A histidine on a helix sits at the heart of this binding site, beside a tyrosine and a phenylalanine and near a patch of strand residues. The target is a pyridoxamine 5'-phosphate oxidase N-terminal domain-containing protein from a Cloacimonadota bacterium.

Target sequence: MTRELKKEIWSYFKDTNIVYLATSANNKPAVRPVTLIFHQDRFFIATGNKDAKIKQIKINNNIEFCLSISDGKNGGYIRGFGQAIFNEDIPTKKEIMDVFEYIKHFWKEPDDPGYILLEIKLAEIEYMKIGKMFARREKI

The binder is a nanobody of 116 residues, which starts as: EVQLVESGGGLVQAGGSLRLSCAASGSTFDIFAMGWYRQAPGKQRVVVASILESGEIYYSNSVKGRFTISRDNAKNTVYLQMNSLKPEDTAVYYCWLMLTARKTYWGQGTQVTVSS

The predicted pose of the binder on its target:
């Protein structure tokens, strides 16, 4: 993927994004909306340790997310493919909690055992540019 | 500046129900997150329930199964349906919201008193 195309695609991510996250475990797919954090070119999901997606990701950490994009008239999308990695680094968990204050309304401290920080490591993107008829598939 | 208007508090007997409402007024806006905290006398303010624009919801263990949070985005309003109330639910209940990840706005609080 070219630097210019990556810059274009990455420009669609806000600080927080509603995406649909797909997981798969035991030959069964699952999908749900999640809040995708974009911070310093890294992608995170803050979630609870007892959430069903955590059990699924522990079995199979391959994931996909889909972000809908629009200019108000026409639509497109970005599909990200990669792995969900458990980020257990307390300084990182603290930084994400401090920057994204809403996490404090779920878990009080970065070391709270209920607070799971997933980092999404992307390997591939599928990009349907707004108003285009064909998607592009690009390795990262 | 966002203004929060809470209503629905009061006195209720144990086992009863109350519905709290909190409306955001001011500019037209998208609300990222809304929720409720409570503060019992002499205690720290603690989370009760939170709801994100994604539909993701959190409940504290002490209220799970008894309380239901919901939001009406068209009215910029968050609700807390409180069923099977116990004396230990007695507290000042504060609504809050976030427009972005930058700042939490707080309501003034509404008293809920549960008599035995």
């Amino acid at each position: 993927m070219t630097r210019e195309l990556k810059k274009e695609i990455w420009s669609y991510f806000k600080d927080t994004n509603i995406v649909y996250l797909a997981t798969s475990a035991n030959n069964k797919p699952a999908v749900r909306p999640v809040t995708l954090i974009f911070h310093q070119d890294r992608f995170f999901i803050a979630t609870g340790n007892k959430d069903a997606k955590i059990k699924q990701i522990k079995i199979n950490n391959n994931i996909e997310f889909c972000l809908s994009i629009s200019d108000g008239k026409n639509g497109g999308y970005i599909r990200g493919f990669g792995q969900a990695i458990f980020n257990e680094d307390i300084p990182t968990k603290k930084e994400i909690m401090d920057v994204f204050e809403y996490i404090k309304h779920f878990w009080k401290e970065p070391d709270d055992p209920g607070y799971i920080l997933l980092e999404i490591k992307l390997a591939e993107i599928e990009y349907m540019k707004i108003g285009k008829m064909f998607a592009r598939r690009e390795k990262i | 500046e966002v203004q929060l208007v809470e209503s629905g508090g009061g006195l209720v007997q144990a086992g009863g129900s109350l519905r709290l409402s909190c409306a955001a007024s001011g500019s037209t806006f998208d609300i990222f997150a809304m929720g409720w905290y409570r503060q019992a006398p002499g205690k720290q303010r603690v989370v009760v329930a939170s709801i994100l624009e994604s539909g993701e919801i959190y409940y504290s263990n002490s209220v799970k199964g008894r309380f239901t949070i919901s939001r009406d985005n068209a009215k910029n309003t968050v609700y807390l349906q409180m069923n099977s109330l116990k004396p230990e639910d007695t507290a000042v209940y504060y609504c809050w919201l976030m427009l972005t990840a930058r700042k939490t706005y707080w309501g003034q609080g509404t008293q809920v008193t549960v008599s035995s």

All structures and binding effects here are predicted by computation, not measured. Numbering runs sequentially along each chain rather than by an antibody scheme.

At the start, the binder's Y37, S50, W96, T104 and W106 surround that histidine, target H105. Binder F32, L52 and M98 meet target Y102, while the CDR2 loop reaches target I18, V34 and T35 on the strands. Each step alters the template, meaning the best design so far.

Is the S50E and W96M variant an improvement or a regression? A large predicted regression. Binder S50 hydrogen-bonds to the backbone of target H105 and rests against F106, while W96 in CDR3 lies against the histidine. With glutamate and methionine, no reliable pose emerges. Crowding by a charged group or loss of the broad tryptophan ring could be responsible.

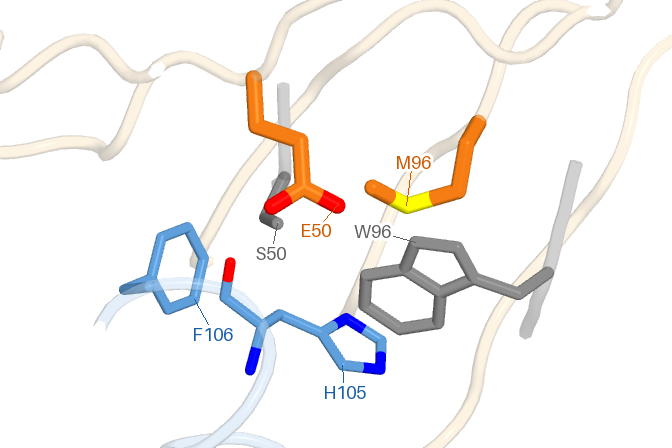
S50E and W96M near target H105 and F106, with old side chains gray, new ones orange and target residues blue. Throughout, dashed lines are the polar contacts of just the one model drawn; a bond that most other predictions lack is treated as absent in the text.

Would a binder with F32H bind better or worse? Much worse, by prediction. In CDR1, phenylalanine spans target T16, T35 and Y102. Histidine touches only T16, and its new hydrogen bond there apparently cannot replace the wider nonpolar contact.

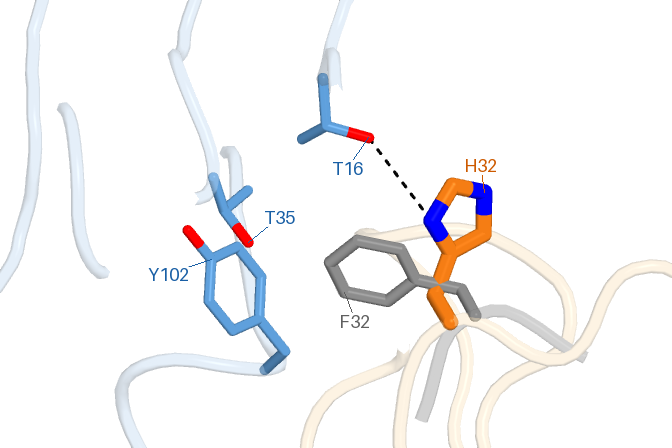
F32H with target T16, T35 and Y102.

What is the call on E53N: keep, cut or indifferent? Keep; predicted binding improves, and N53 enters the template. This CDR2 position leans on target I18 before and after, so the contacts do not explain the gain. A shorter side chain may fit more comfortably beside the isoleucine.

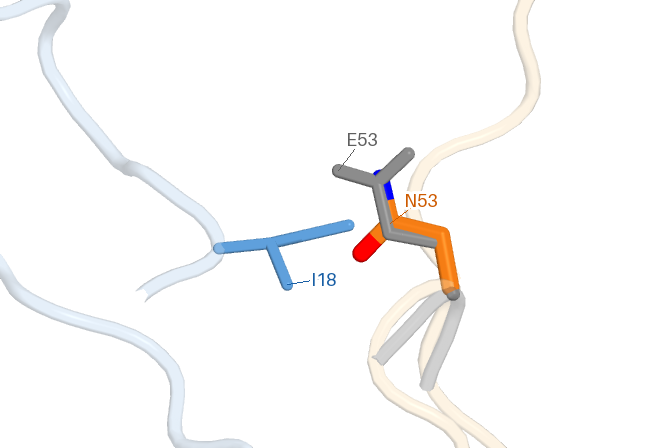
E53N beside target I18.

Do M98Q and R102N improve binding? No, they are predicted to make it far worse. In CDR3, glutamine keeps methionine's contact with target Y102 but loses E101. Binder R102 forms a salt bridge with target D15 and touches V99, whereas asparagine only grazes V99 and E101. Binder T104 also loses a backbone hydrogen bond to target E101, though binder A101 gains contact with target F100. The missing salt bridge is a plausible cost, but either swap could contribute.

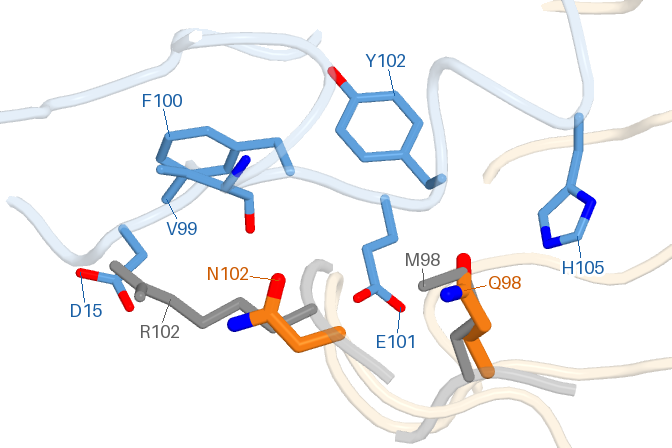
M98Q and R102N with target D15, V99, F100, E101, Y102 and H105.

If N53D is made, does binding suffer? No, it is expected to hold steady, and the template keeps N53. Aspartate also rests on target I18. Since it restores the negative charge without evident cost, the earlier gain probably reflects length more than charge.

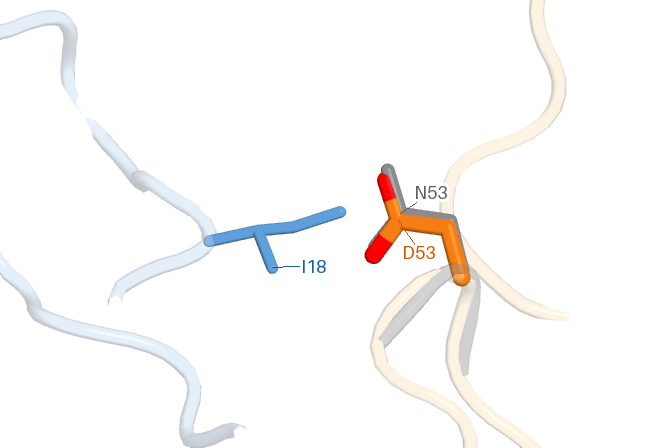
N53D beside target I18.

Is Y58K better, worse or the same? About the same in the model, so the template stands. The CDR2 tyrosine touches target F106. Lysine keeps that contact, hydrogen-bonds to the F106 backbone and reaches target W107, a reminder that extra contacts need not bring a gain.

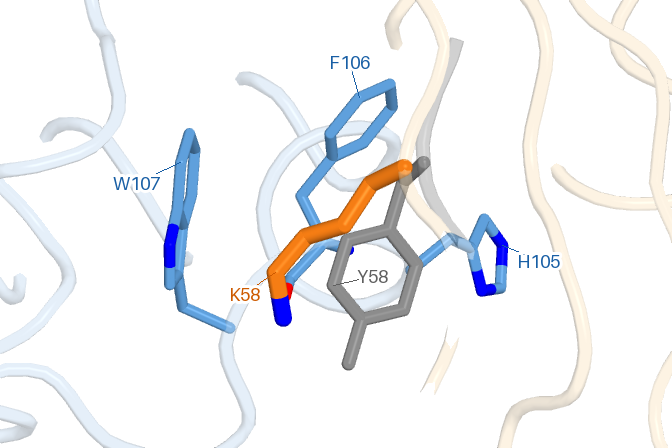
Y58K with target H105, F106 and W107.

Do S50W and L52D amount to an improvement or a regression? A severe computed regression. In the template, binder S50 meets target H105 and F106, and L52 lies against the rings of target Y102 and F106. The variant cannot be placed with confidence. Tryptophan may be too bulky, and aspartate is probably a poor partner for aromatic faces.

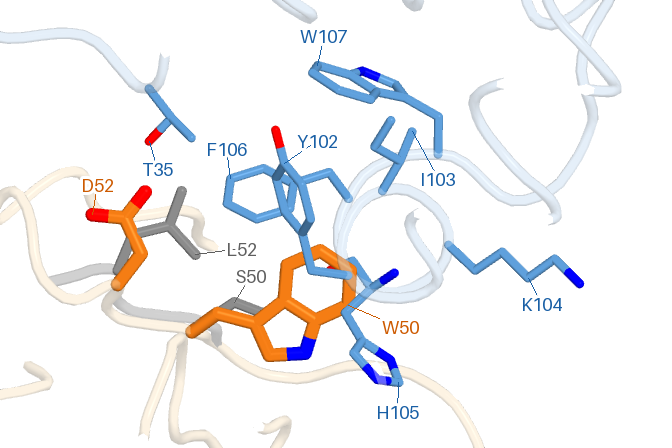
S50W and L52D laid onto the earlier design's pose, near target Y102, H105 and F106.

Would S54Y with A101L bind better or worse than the template? Worse; predicted binding drops sharply. Binder S54 touches target I18, while A101 in CDR3 nestles against target Y102 and forms backbone-to-backbone hydrogen bonds with target E101 and Y102. The larger residues leave no dependable pose, perhaps because one or both prevent this close approach.

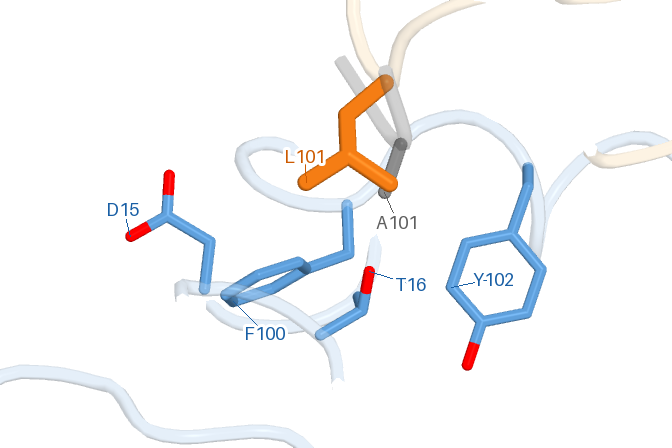
A101L with target D15, T16, F100 and Y102.

Are F32Y and R102T a pair to keep, cut or shrug at? Cut; modelled binding worsens greatly. Tyrosine holds on to target T16 and Y102 but, like the earlier histidine, gains a hydrogen bond to T16 and loses T35. Threonine gives up the salt bridge to target D15 and merely brushes V99 and E101. Both changes echo earlier losses, and their effects cannot be separated here.

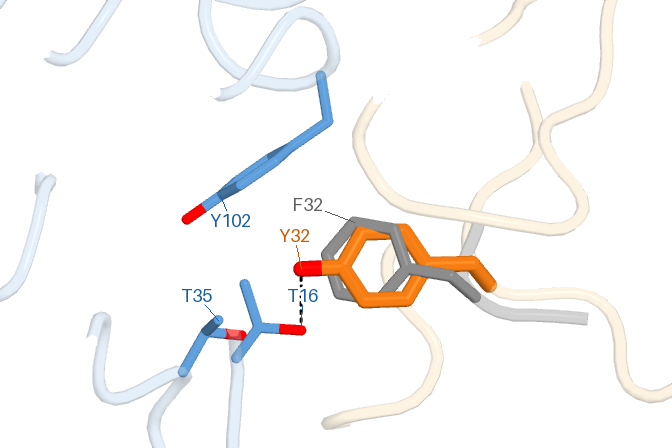
F32Y with target T16, T35 and Y102.

Does pairing S50D with Y58E improve binding? No, the prediction is far worse. Both original residues touch target F106, and the serine also bonds to the backbone of target H105. The acidic pair yields no convincing pose. Burying charge here may be costly, although the step cannot show which position objects.

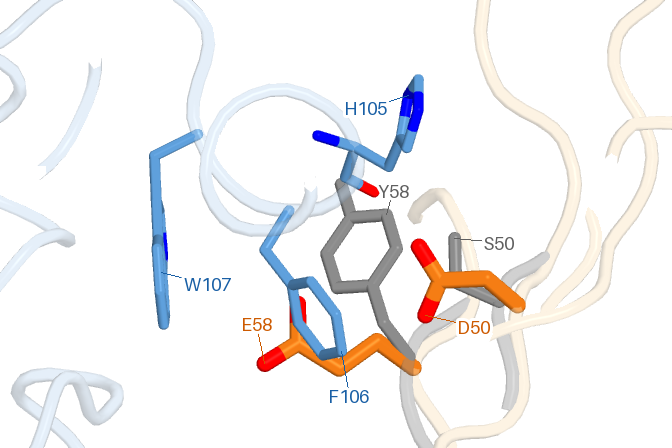
S50D and Y58E laid onto the earlier design's pose, near target H105, F106 and W107.

Would binding suffer with S54T and Y58F? No, it is predicted to stay level, and neither swap is carried forward. Phenylalanine preserves the contact with target F106, and threonine extends from target I18 to P33 and V34. Binder S50 also gains packing against target H105. However, binder E56 loses its contact with target V34 and its hydrogen bonds to T35, and sits near the like-charged target D51. Gains and losses may cancel.

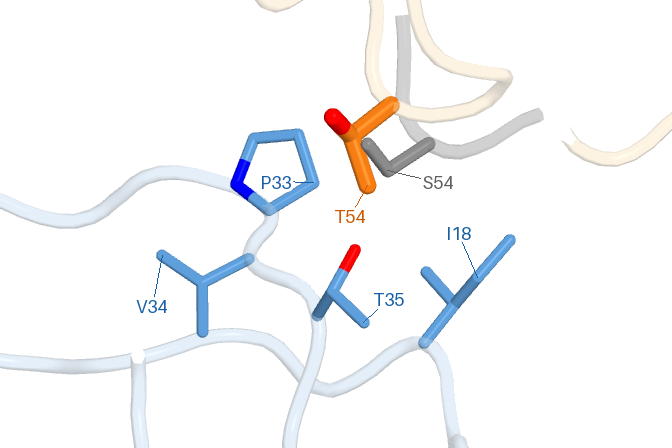
S54T with target I18, P33, V34 and T35.

Is the Y58G and T100N variant better, worse or the same? Better, as computed, and both swaps join the template. Glycine scarcely reaches target F106, where tyrosine makes firm contact, and binder position 100 in CDR3 has no lasting target contact before or after. The contacts leave the gain unexplained, but the ring at 58 appears dispensable.

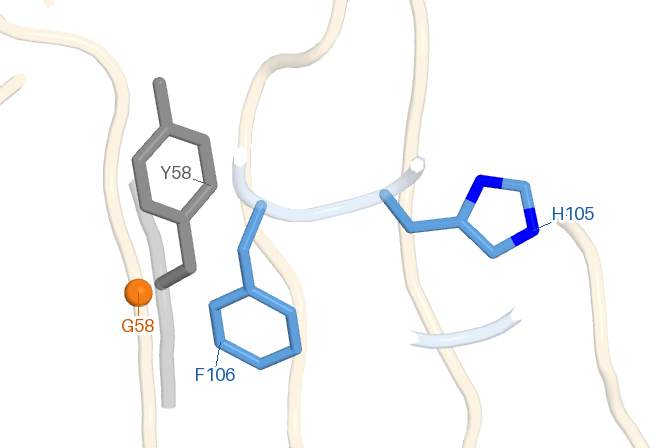
Y58G near target H105 and F106.

Is L52Y an advance or a setback? A large predicted setback. Leucine fits against target Y102 and F106, whereas tyrosine gives no trustworthy pose. This lone swap suggests a snug space that suits a compact hydrophobic group better than a long ring with a polar tip.

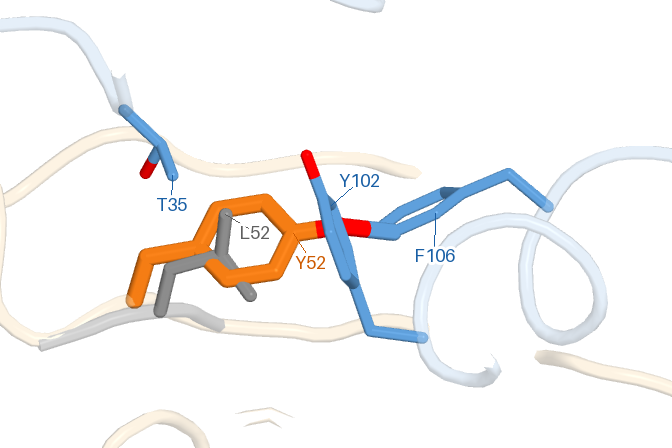
L52Y with target T35, Y102 and F106.

Would N53D with S54T bind better or worse? Neither; predicted binding is about the same, and the template is unchanged. Both positions still touch target I18, and threonine again adds P33 and V34. Perhaps offsetting this, binder E56 loses target V34 and its bond to the T35 backbone while nearing target D51. Binder Y37 also loses a hydrogen bond to the backbone of target K104.

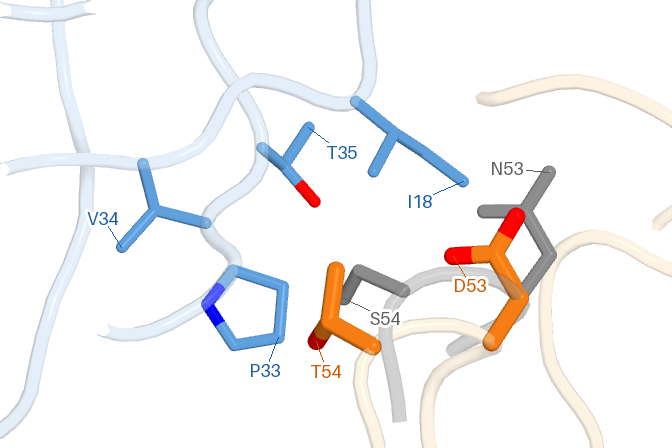
S54T and N53D with target I18, P33, V34 and T35.

What is the call on A33G with N53D? Keep; computed binding improves, and the pair enters the template. Position 33 in CDR1 has no persistent target contact either way, and D53 stays on target I18, while binder S50 gains packing against target H105. Because N53D alone is neutral on an earlier template, glycine may be helping by letting its neighbours settle, though it is not tested alone.

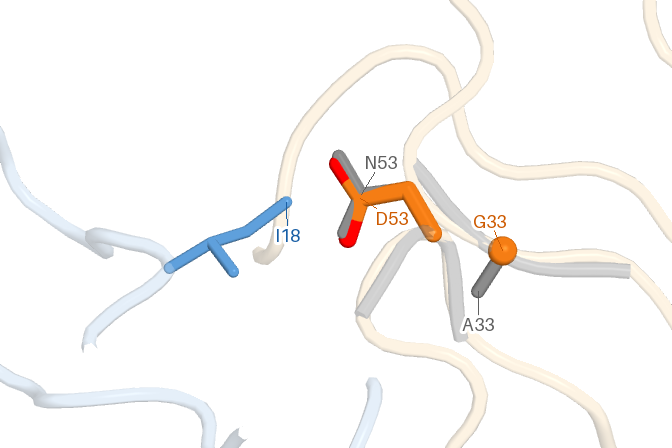
N53D and A33G with target I18.

That template is the best design overall, with far better predicted binding than the start and a confidently modelled interface. Its net swaps are A33G, E53D, Y58G and T100N.

Final sequence: EVQLVESGGGLVQAGGSLRLSCAASGSTFDIFGMGWYRQAPGKQRVVVASILDSGEIGYSNSVKGRFTISRDNAKNTVYLQMNSLKPEDTAVYYCWLMLNARKTYWGQGTQVTVSS

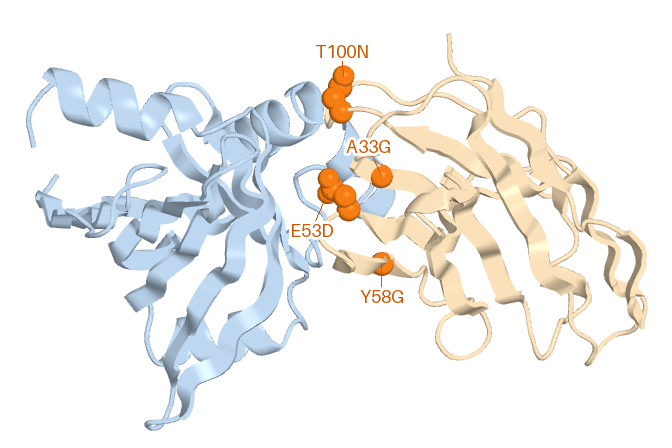
The whole final complex, with the target pale blue, the binder pale orange and side chains that differ from the start as orange spheres.

The predictions favor a binder that encloses target H105 with Y37, V47, S50, W96, T104 and W106, and meets target Y102 with the nonpolar F32, L52 and M98. Single swaps most directly support phenylalanine at 32 and leucine at 52. Paired swaps suggest keeping a small serine at binder position 50, alanine at 101 where the backbones meet, and arginine at 102 opposite target D15. Along the strands, the favored design has a short asparagine or aspartate at 53 against target I18, with binder E56 hydrogen-bonded to target T35. Binder positions 33 and 58 can be as small as glycine.

The predictions disfavor polar rings at binder position 32 and tyrosine at 52. Less certainly, they argue against bulk or negative charge at 50, an acid at 52, enlarging 54 and 101 together, and giving up the salt bridge to target D15.